# Nanobody mutants against a bacterial stress-response A/B barrel protein

Target, a stress-response A/B barrel domain-containing protein: MSRHQSFIHHVFFWLKNAKNQQDQAKLVAGLEKLRAIADITGFHIGIPAVTDRPVIDSSYDISLCIFFDTPEAQDAYQIDPLHLAFIDECKHLWERVIVYDSIDI

Starting nanobody, numbered sequentially rather than by an antibody scheme: QVQLQESGGGLVQAGGSLRLSCAASGSTPNILDMDWDRQAPGKQRELVATIDKNGRIGYADSVKGRFTISRDNAKNTVYLQMNSLKPEDTAVYYCNAFVEPNGNEFERYWGQGTQVTVSS

Predicted complex (target, then binder):
């Protein structure tokens, strides 16, 4: 097990019905099921913070941040049946999705 | 880059049927799903039916058993067969497609909508 190369999978979701609380709750419920996937070492579901400097893009509805200890764990996450089920169940909610993947320096 | 054109809307009496069509044209990106959504006056848009690239289908509870989504890949067209129509089905129906572009962004493209009006 690699211990020196954290991998961060950071996803931003825009909903078809922006600011709709029911659709937001459905997306969050789907995301919570991902916690059960093996080898996740950090997991955060968020909304835009109350900050408004011009450099801040707060136009998304929900953010997901997942930590893994290795890039291989992220690869396994991508094909995990729970992740595939989440996509199948929730993709109809999405207007736009942006993904940022990063590793340790 | 994807253009979606709906057709088949109109005025129909309660209990009647309509068939909506959605033709996709333009660049041929990787389309993950195609949905029908609807918006009644004063209400938010809601999902009606979805069909993905693998043929997986879903429906809103309010239309199950009455509406059928299908796809003709040769014509790049998705259909919504609407049977046993009710006045509460009155709405603008929007075809939309979720696209997997190259890179780290996914986007949804929308048609202009077609009006369905169900009289009592």
């Amino acid at each position: 097990m690699s211990r020196h190369q954290s991998f961060i999978h950071h996803v931003f979701f825009w909903l078809k019905n922006a600011k709709n609380q029911q659709d937001q709750a459905k997306l969050v419920a789907g995301l919570e099921k991902l916690r059960a996937i093996a080898d996740i070492t950090g997991f955060h579901i968020g909304i835009p913070a109350v900050t408004d400097r011009p450099v801040i893009d707060s136009s998304y509805d929900i953010s997901l941040c997942i930590f893994f200890d290795t890039p291989e764990a992220q690869d396994a996450y991508q094909i995990d049946p729970l992740h595939l089920a989440f996509i199948d169940e929730c993709k109809h909610l999405w207007e736009r999705v942006i993904v940022y993947d990063s590793i340790d320096i | 880059q994807v253009q979606l054109q709906e057709s088949g809307g109109g005025l129909v009496q309660a209990g009647g049927s309509l068939r909506l069509s959605c033709a996709a044209s333009g660049s041929t990106p990787n389309i993950l799903d195609m949905d029908w959504d609807r918006q009644a006056p004063g209400k938010q848009r809601e999902l009606v039916a979805t069909i993905d690239k693998n043929g997986r289908i879903g429906y809103a509870d309010s239309v199950k058993g009455r509406f059928t989504i299908s796809r003709d890949n040769a014509k790049n067209t998705v259909y919504l067969q609407m049977n046993s129509l009710k006045p509460e089905d009155t709405a603008v129906y929007y075809c939309n497609a979720f696209v997997e572009p190259n890179g780290n962004e996914f986007e949804r493209y929308w048609g202009q909508g077609t009006q369905v009006t169900v009289s009592s």

All structures and outcomes here were computed, and none was tested in the laboratory.

## CDR3 and the target's strand

The first mutant, Phe98 to Ile with Phe106 to Thr, scored below the starting design. These CDR3 rings had rested against the target's Trp94 and Val97, respectively. Ile98 only grazed Trp94, and Thr106 kept the backbone hydrogen bonding to Val97 but lost the packing. Binder Asp35 also lost its salt bridge to target Lys16. Poorer hydrophobic cover was a plausible cause, and the start remained the working design.

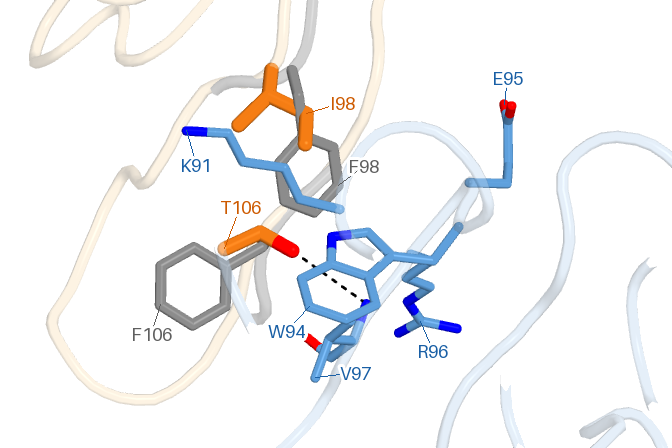
Phe106 to Thr and Phe98 to Ile near target Lys91, Trp94 and Val97, with old side chains gray, new ones orange and target residues blue. Dashes in these pictures mark polar contacts in a single prediction; a bond that most other predictions lack is treated as absent in the text.

Asp33 to Arg in CDR1, with Asn104 to Phe in CDR3, came out far behind in the prediction. No reliable binding pose emerged. Asp33 had lain against target Lys91, where arginine would add bulk and like charge, while Asn104 had hydrogen-bonded to the backbone of target Val99. Either mutation could have been responsible.

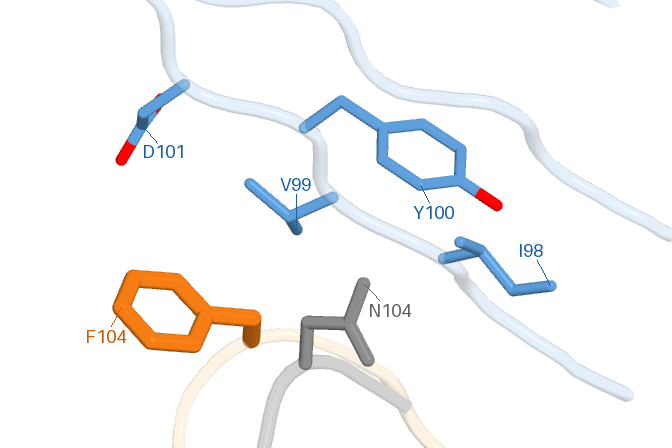
Asn104 to Phe, overlaid on the earlier pose, near target Ile98, Val99 and Tyr100.

With Phe98 to Leu and Glu107 to Leu, predicted affinity increased, and this became the working design. Leu98 lay against both Lys91 and Trp94 of the target, and binder Phe106 now reached Trp94 too. Glu107 had only brushed target Glu95, whereas Leu107 packed against target Arg96. Lysine and arginine have long hydrocarbon stems that leucine can cover, which may have outweighed the loss of binder Arg56's salt bridge to target Asp88.

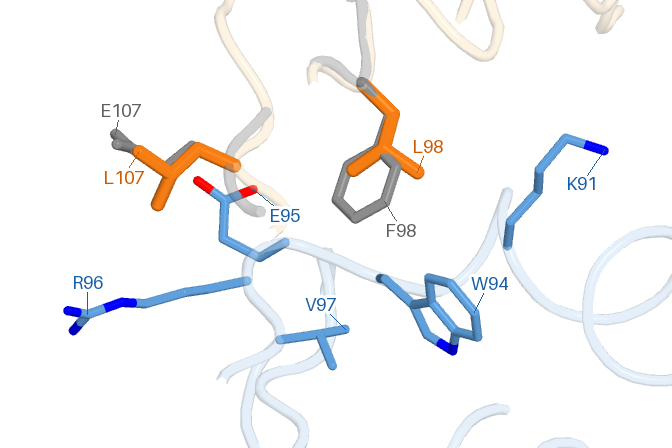
Phe98 to Leu and Glu107 to Leu beside target Lys91, Trp94, Glu95 and Arg96.

Asp33 to Asn with Asn104 to Asp was inferior to the working design by the score. Asn33 still leaned on target Lys91, and Asp104 kept the backbone pairing with target Val99, so the contacts did not explain the decline.

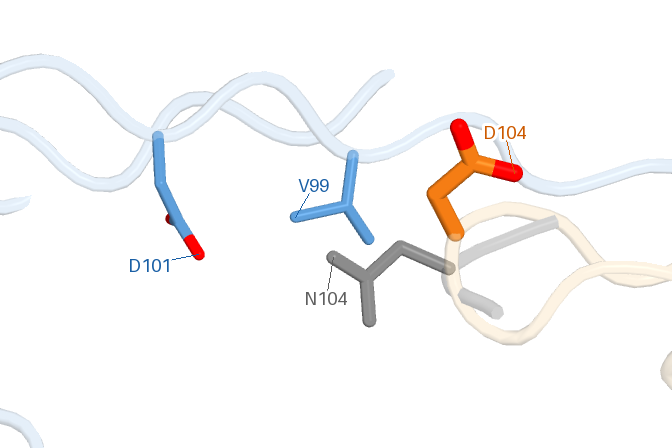
Asn104 to Asp near target Val99 and Asp101.

## CDR2 and binder position 108

Predicted affinity decreased sharply for a mutant combining Thr50 to Val, Asp52 to Ile, Asn96 to Val and Arg108 to His. The complex could not be modelled with confidence. Thr50 and Asn96 had made only marginal contacts, but Asp52 in CDR2 had formed a salt bridge with target Lys91. Arg108 in CDR3 had lain against the target's Lys16 and Glu95 and hydrogen-bonded to the backbone at Lys91, Trp94 and Glu95, an arrangement that the shorter histidine might not reproduce.

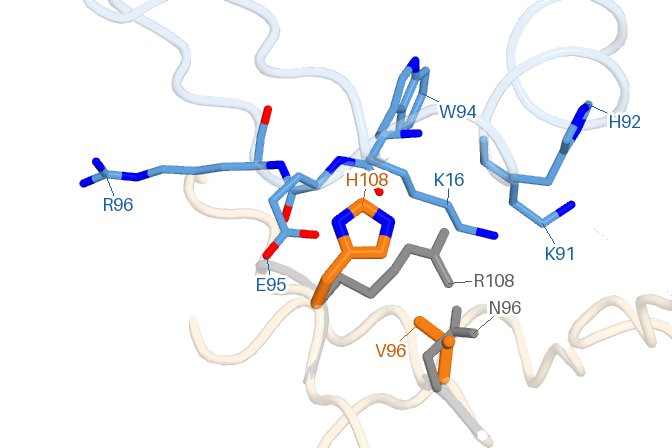
Arg108 to His and Asn96 to Val, superimposed on the earlier pose, near target Lys16, Lys91, Trp94 and Glu95.

Thr50 to Val with Asp52 to Glu scored below the working design. Val50 lost threonine's faint contact with target His92. Glu52 kept the salt bridge to target Lys91, but also stayed close to the like-charged target Asp88. These small differences offered no clear explanation.

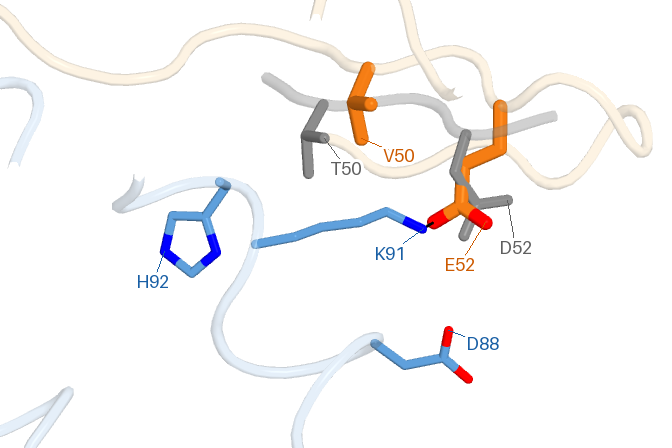
Asp52 to Glu and Thr50 to Val facing target Asp88, Lys91 and His92.

The pairing of Thr50 to His and Arg108 to Asp was far inferior by the score, and its placement on the target was uncertain. Aspartate would remove arginine's like-charge approach to target Lys16, but it cannot donate side-chain hydrogen bonds to backbone carbonyls and would sit near target Glu95. The larger His50 might also have crowded target His92.

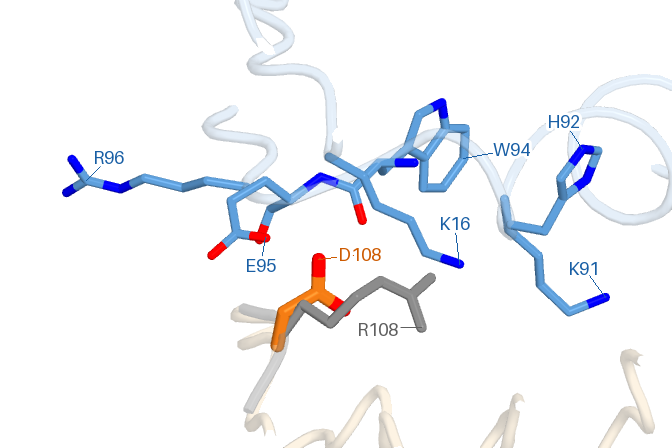
Arg108 to Asp, placed on the earlier pose, among target Lys16, Lys91, Trp94 and Glu95.

## Around the target's Lys16 and Trp94

A mutant carrying Asp33 to Phe, Asp35 to Ser, Asn96 to Asp and Asn104 to Asp fell far behind in the prediction. It had no dependable pose. Ser35 removed a salt-bridge partner of target Lys16, for which the nearby Asp96 apparently could not compensate, and Phe33 may have been too large beside target Lys91.

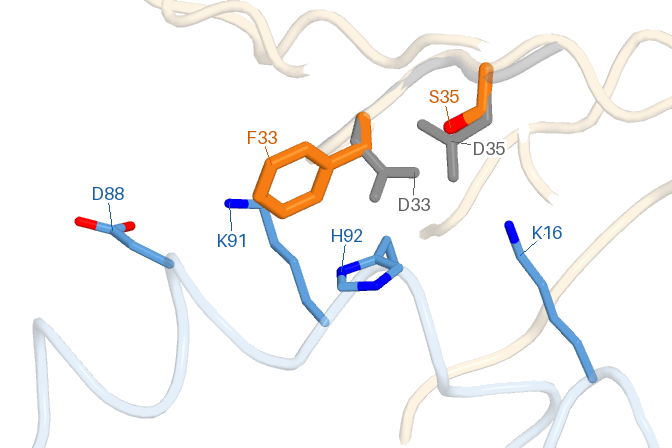
Asp33 to Phe and Asp35 to Ser, overlaid on the earlier pose, near target Lys16, Asp88 and Lys91.

Asp35 to Leu, Asn96 to Tyr, Asn104 to Lys and Phe106 to Asp together scored far below the working design. Again no pose was trustworthy. The mutant gave up the same salt bridge to target Lys16 and put a charge where Phe106 had covered the target's Trp94 and Val97. Both seemed costly, although no mutation was tested alone.

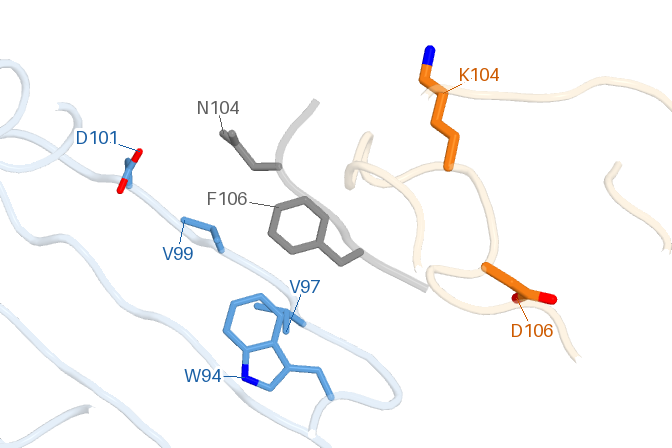
Phe106 to Asp and Asn104 to Lys, set on the earlier pose, near target Trp94, Val97 and Val99.

Phe106 to Thr with Arg108 to Thr brought a large decrease in predicted affinity. The nanobody found no convincing position on the target. Thr106 had still allowed a pose in the first mutant, so suspicion fell on losing Arg108's reach to the target backbone, perhaps compounded by thinner packing on target Val97.

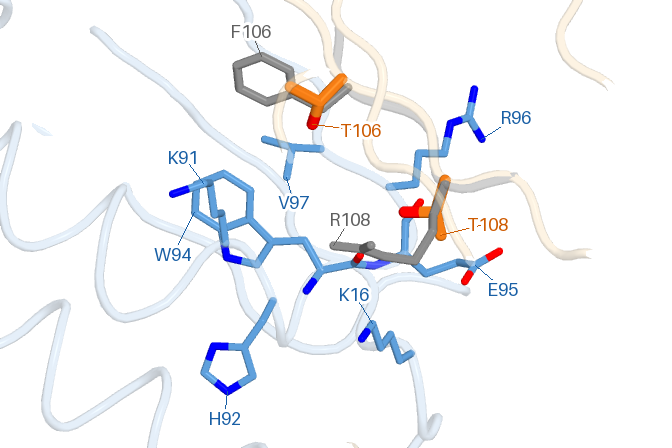
Arg108 to Thr and Phe106 to Thr, overlaid on the earlier pose, near target Lys16, Trp94, Glu95 and Val97.

Combining Leu32 to Arg, Leu98 to Glu, Phe106 to Trp and Leu107 to Gly gave a design far inferior by the score. Its pose was unresolved. Glu98 put a charge where leucine had covered target Trp94, and Gly107 removed the side chain lying on target Arg96. Trp106 added bulk, while Arg32 brought positive charge near target Lys91. Any of these could have contributed.

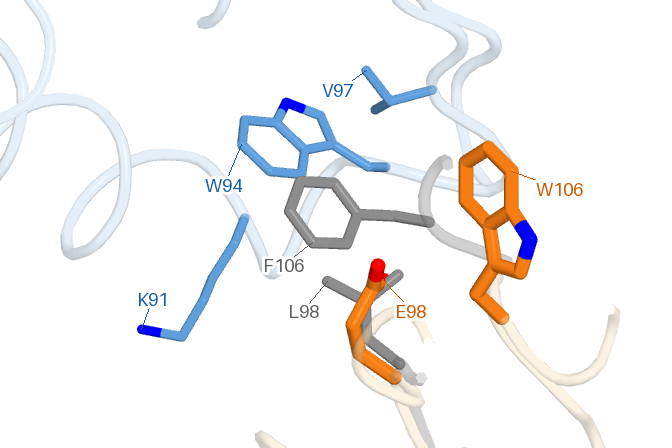
Phe106 to Trp and Leu98 to Glu, superimposed on the earlier pose, by target Lys91, Trp94 and Val97.

## The target's helix and the adjoining strand

Gly58 to Leu in CDR2, with Pro101 to Val in CDR3, came out ahead in the prediction and became the working design. Neither original residue had touched the target consistently, nor did Val101. Leu58 lightly touched Asp88, Glu89 and His92 on the target's helix, and binder Thr50 now settled against His92. Fuller cover of the helix may have helped, though an effect of Val101 on loop shape remained possible.

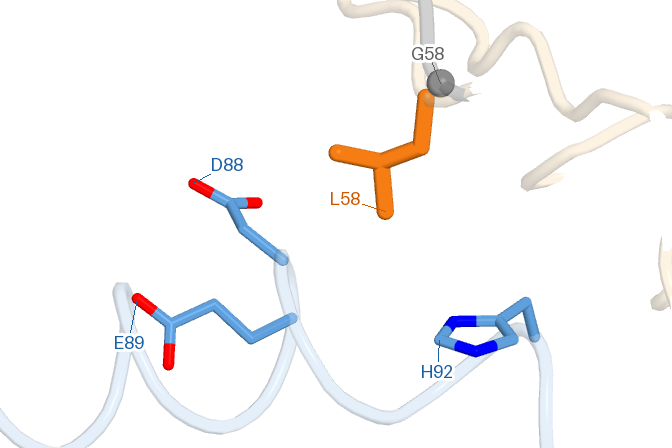
Gly58 to Leu opposite target Asp88, Glu89 and His92.

Predicted affinity decreased steeply with Asp52 to Glu, Phe106 to Tyr, Leu107 to Ile and Arg108 to Asn. Glu52 lost hold of target Lys91 yet remained near target Asp88, and Ile107 no longer covered target Arg96. Asn108 preserved the hydrogen bonds to the target backbone but not the packing on Lys16 and Glu95. Binder Asp35 and Asp37 both lost their salt bridges to Lys16, with Asp35 and Asp33 pairing with Lys91 instead. Tyr106's added contact with target Val99 evidently did not offset all this.

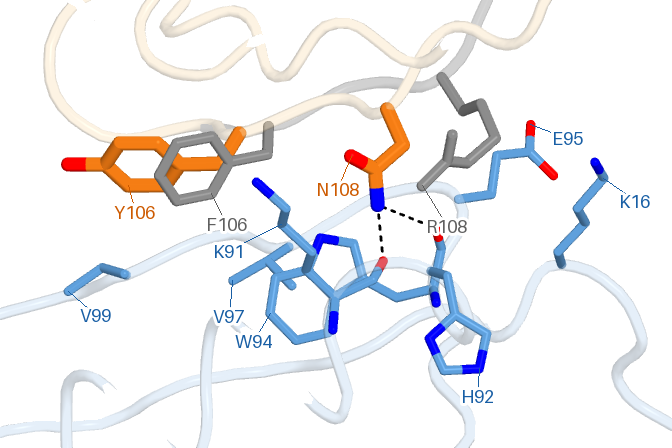
Arg108 to Asn and Phe106 to Tyr near target Lys16, Glu95, Val97 and Val99.

Asp33 to Ala, Asp52 to Ser, Asn102 to Ser and Phe106 to Leu together scored above the working design and were carried forward. Ala33 still packed against target Lys91. Ser52 replaced the salt bridge to that lysine with a hydrogen bond, removing the like-charge approach to target Asp88. Leu106 kept the backbone pairing and covered both Trp94 and Val97 of the target, while position 102 stayed clear of the interface. Less repulsion and a better hydrophobic fit were both plausible contributors.

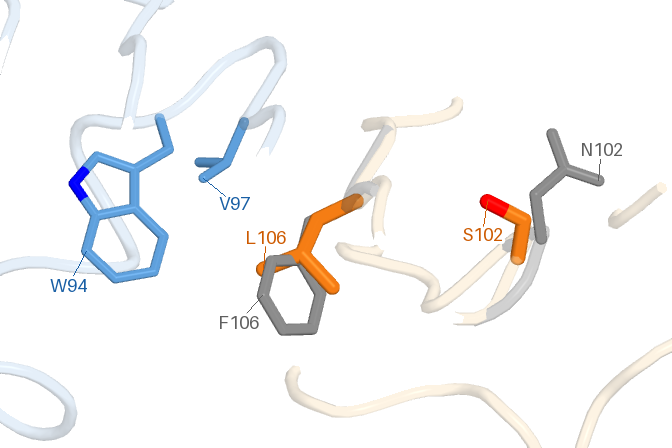
Phe106 to Leu and Asn102 to Ser, shown with target Trp94 and Val97.

## Contacts at the target's Arg96, Asp88 and Lys91

Leu58 to Arg with Glu105 to Phe came out far behind in the prediction, with no well-defined pose. Glu105 in CDR3 had formed a salt bridge with target Arg96 and rested on target Ile98, and phenylalanine could supply only the packing. Arg58 replaced a leucine that now lay on target Glu89, and any attraction to that acid was apparently insufficient.

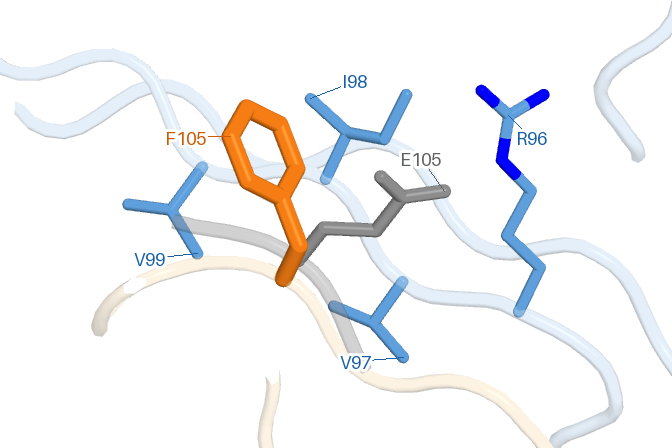
Glu105 to Phe, laid over the earlier pose, near target Arg96 and Ile98.

Leu32 to Val in CDR1, with Asn54 to Glu in CDR2, left predicted affinity essentially unchanged and was not adopted. Val32 packed on target Lys91, which leucine had only skimmed. However, Glu54 lost asparagine's hydrogen bond to target Asp88, and binder Ser52 lost its bond to Lys91. The gains and losses may have cancelled.

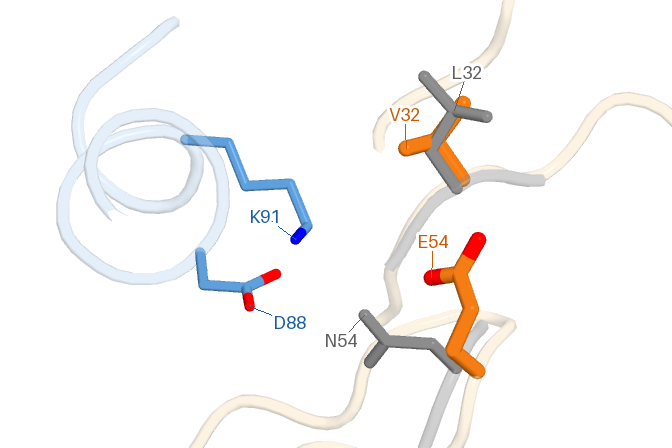
Leu32 to Val and Asn54 to Glu beside target Asp88 and Lys91.

Ala33 to Val with Leu98 to Val scored far below the working design. Val33 still contacted target Lys91, but Val98 scarcely reached Lys91 or Trp94. New hydrogen bonds formed from binder Leu32 to Lys91 and from Arg108 to target His92, while those from binder Arg45 to target Asn17 and from Ser52 to Lys91 disappeared. As with Ile98, a side chain branched next to the backbone seemed to fill this site poorly.

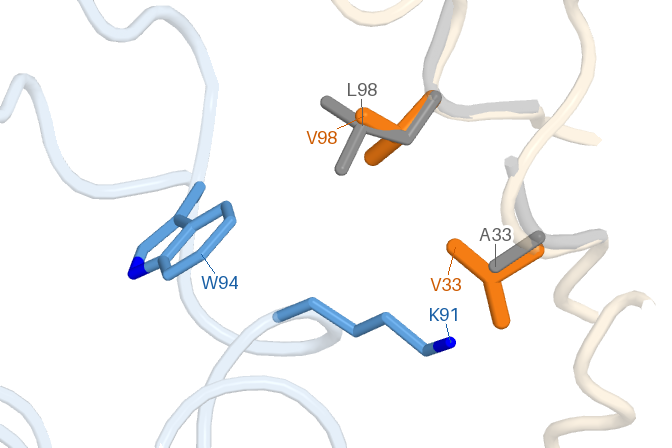
Leu98 to Val and Ala33 to Val against target Lys91 and Trp94.

## The interface as a whole

The best design carried Asp33 to Ala, Asp52 to Ser, Gly58 to Leu, Phe98 to Leu, Pro101 to Val, Asn102 to Ser, Phe106 to Leu and Glu107 to Leu. It was far superior to the start by the score, and its interface was predicted with confidence.

Final sequence: QVQLQESGGGLVQAGGSLRLSCAASGSTPNILAMDWDRQAPGKQRELVATISKNGRILYADSVKGRFTISRDNAKNTVYLQMNSLKPEDTAVYYCNALVEVSGNELLRYWGQGTQVTVSS

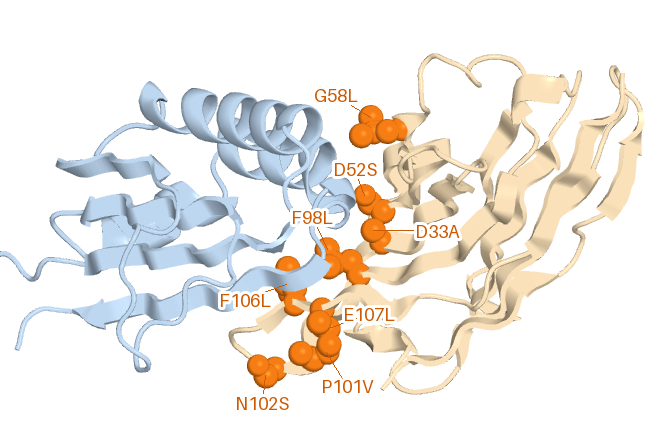
The final complex, with the target pale blue, the binder pale orange and side chains that differ from the start as orange spheres.

The predictions favored a CDR3 whose backbone paired with the target's strand, through binder positions 104, 106 and 108 to target Val99, Val97 and Glu95. Leucines at binder 98, 106 and 107 covered the target's Lys91, Trp94, Val97 and Arg96, and binder Glu105 supplied a counter-charge for Arg96. Target Lys16 was held by binder Asp35, Asp37, Arg108 and Trp110, with framework Gln44 and Arg45 bonding to target Asn20 and Asn17.

Along the target's helix, the favored design had a small Ala33 and a neutral, hydrogen-bonding Ser52 at Lys91. Binder Asn54 and Arg56 engaged Asp88, Leu58 lay on Glu89, and Leu47 and Thr50 met His92.

The predictions disfavored every mutant that replaced binder Arg108, Asp35, Asn104, Thr50, Asn96 or Glu105. They also disfavored those with bulky residues at 33, valine or isoleucine at 98, or charged or polar residues at 98 or 106. Because mutations always came in groups, these preferences were inferred from combinations rather than established one residue at a time.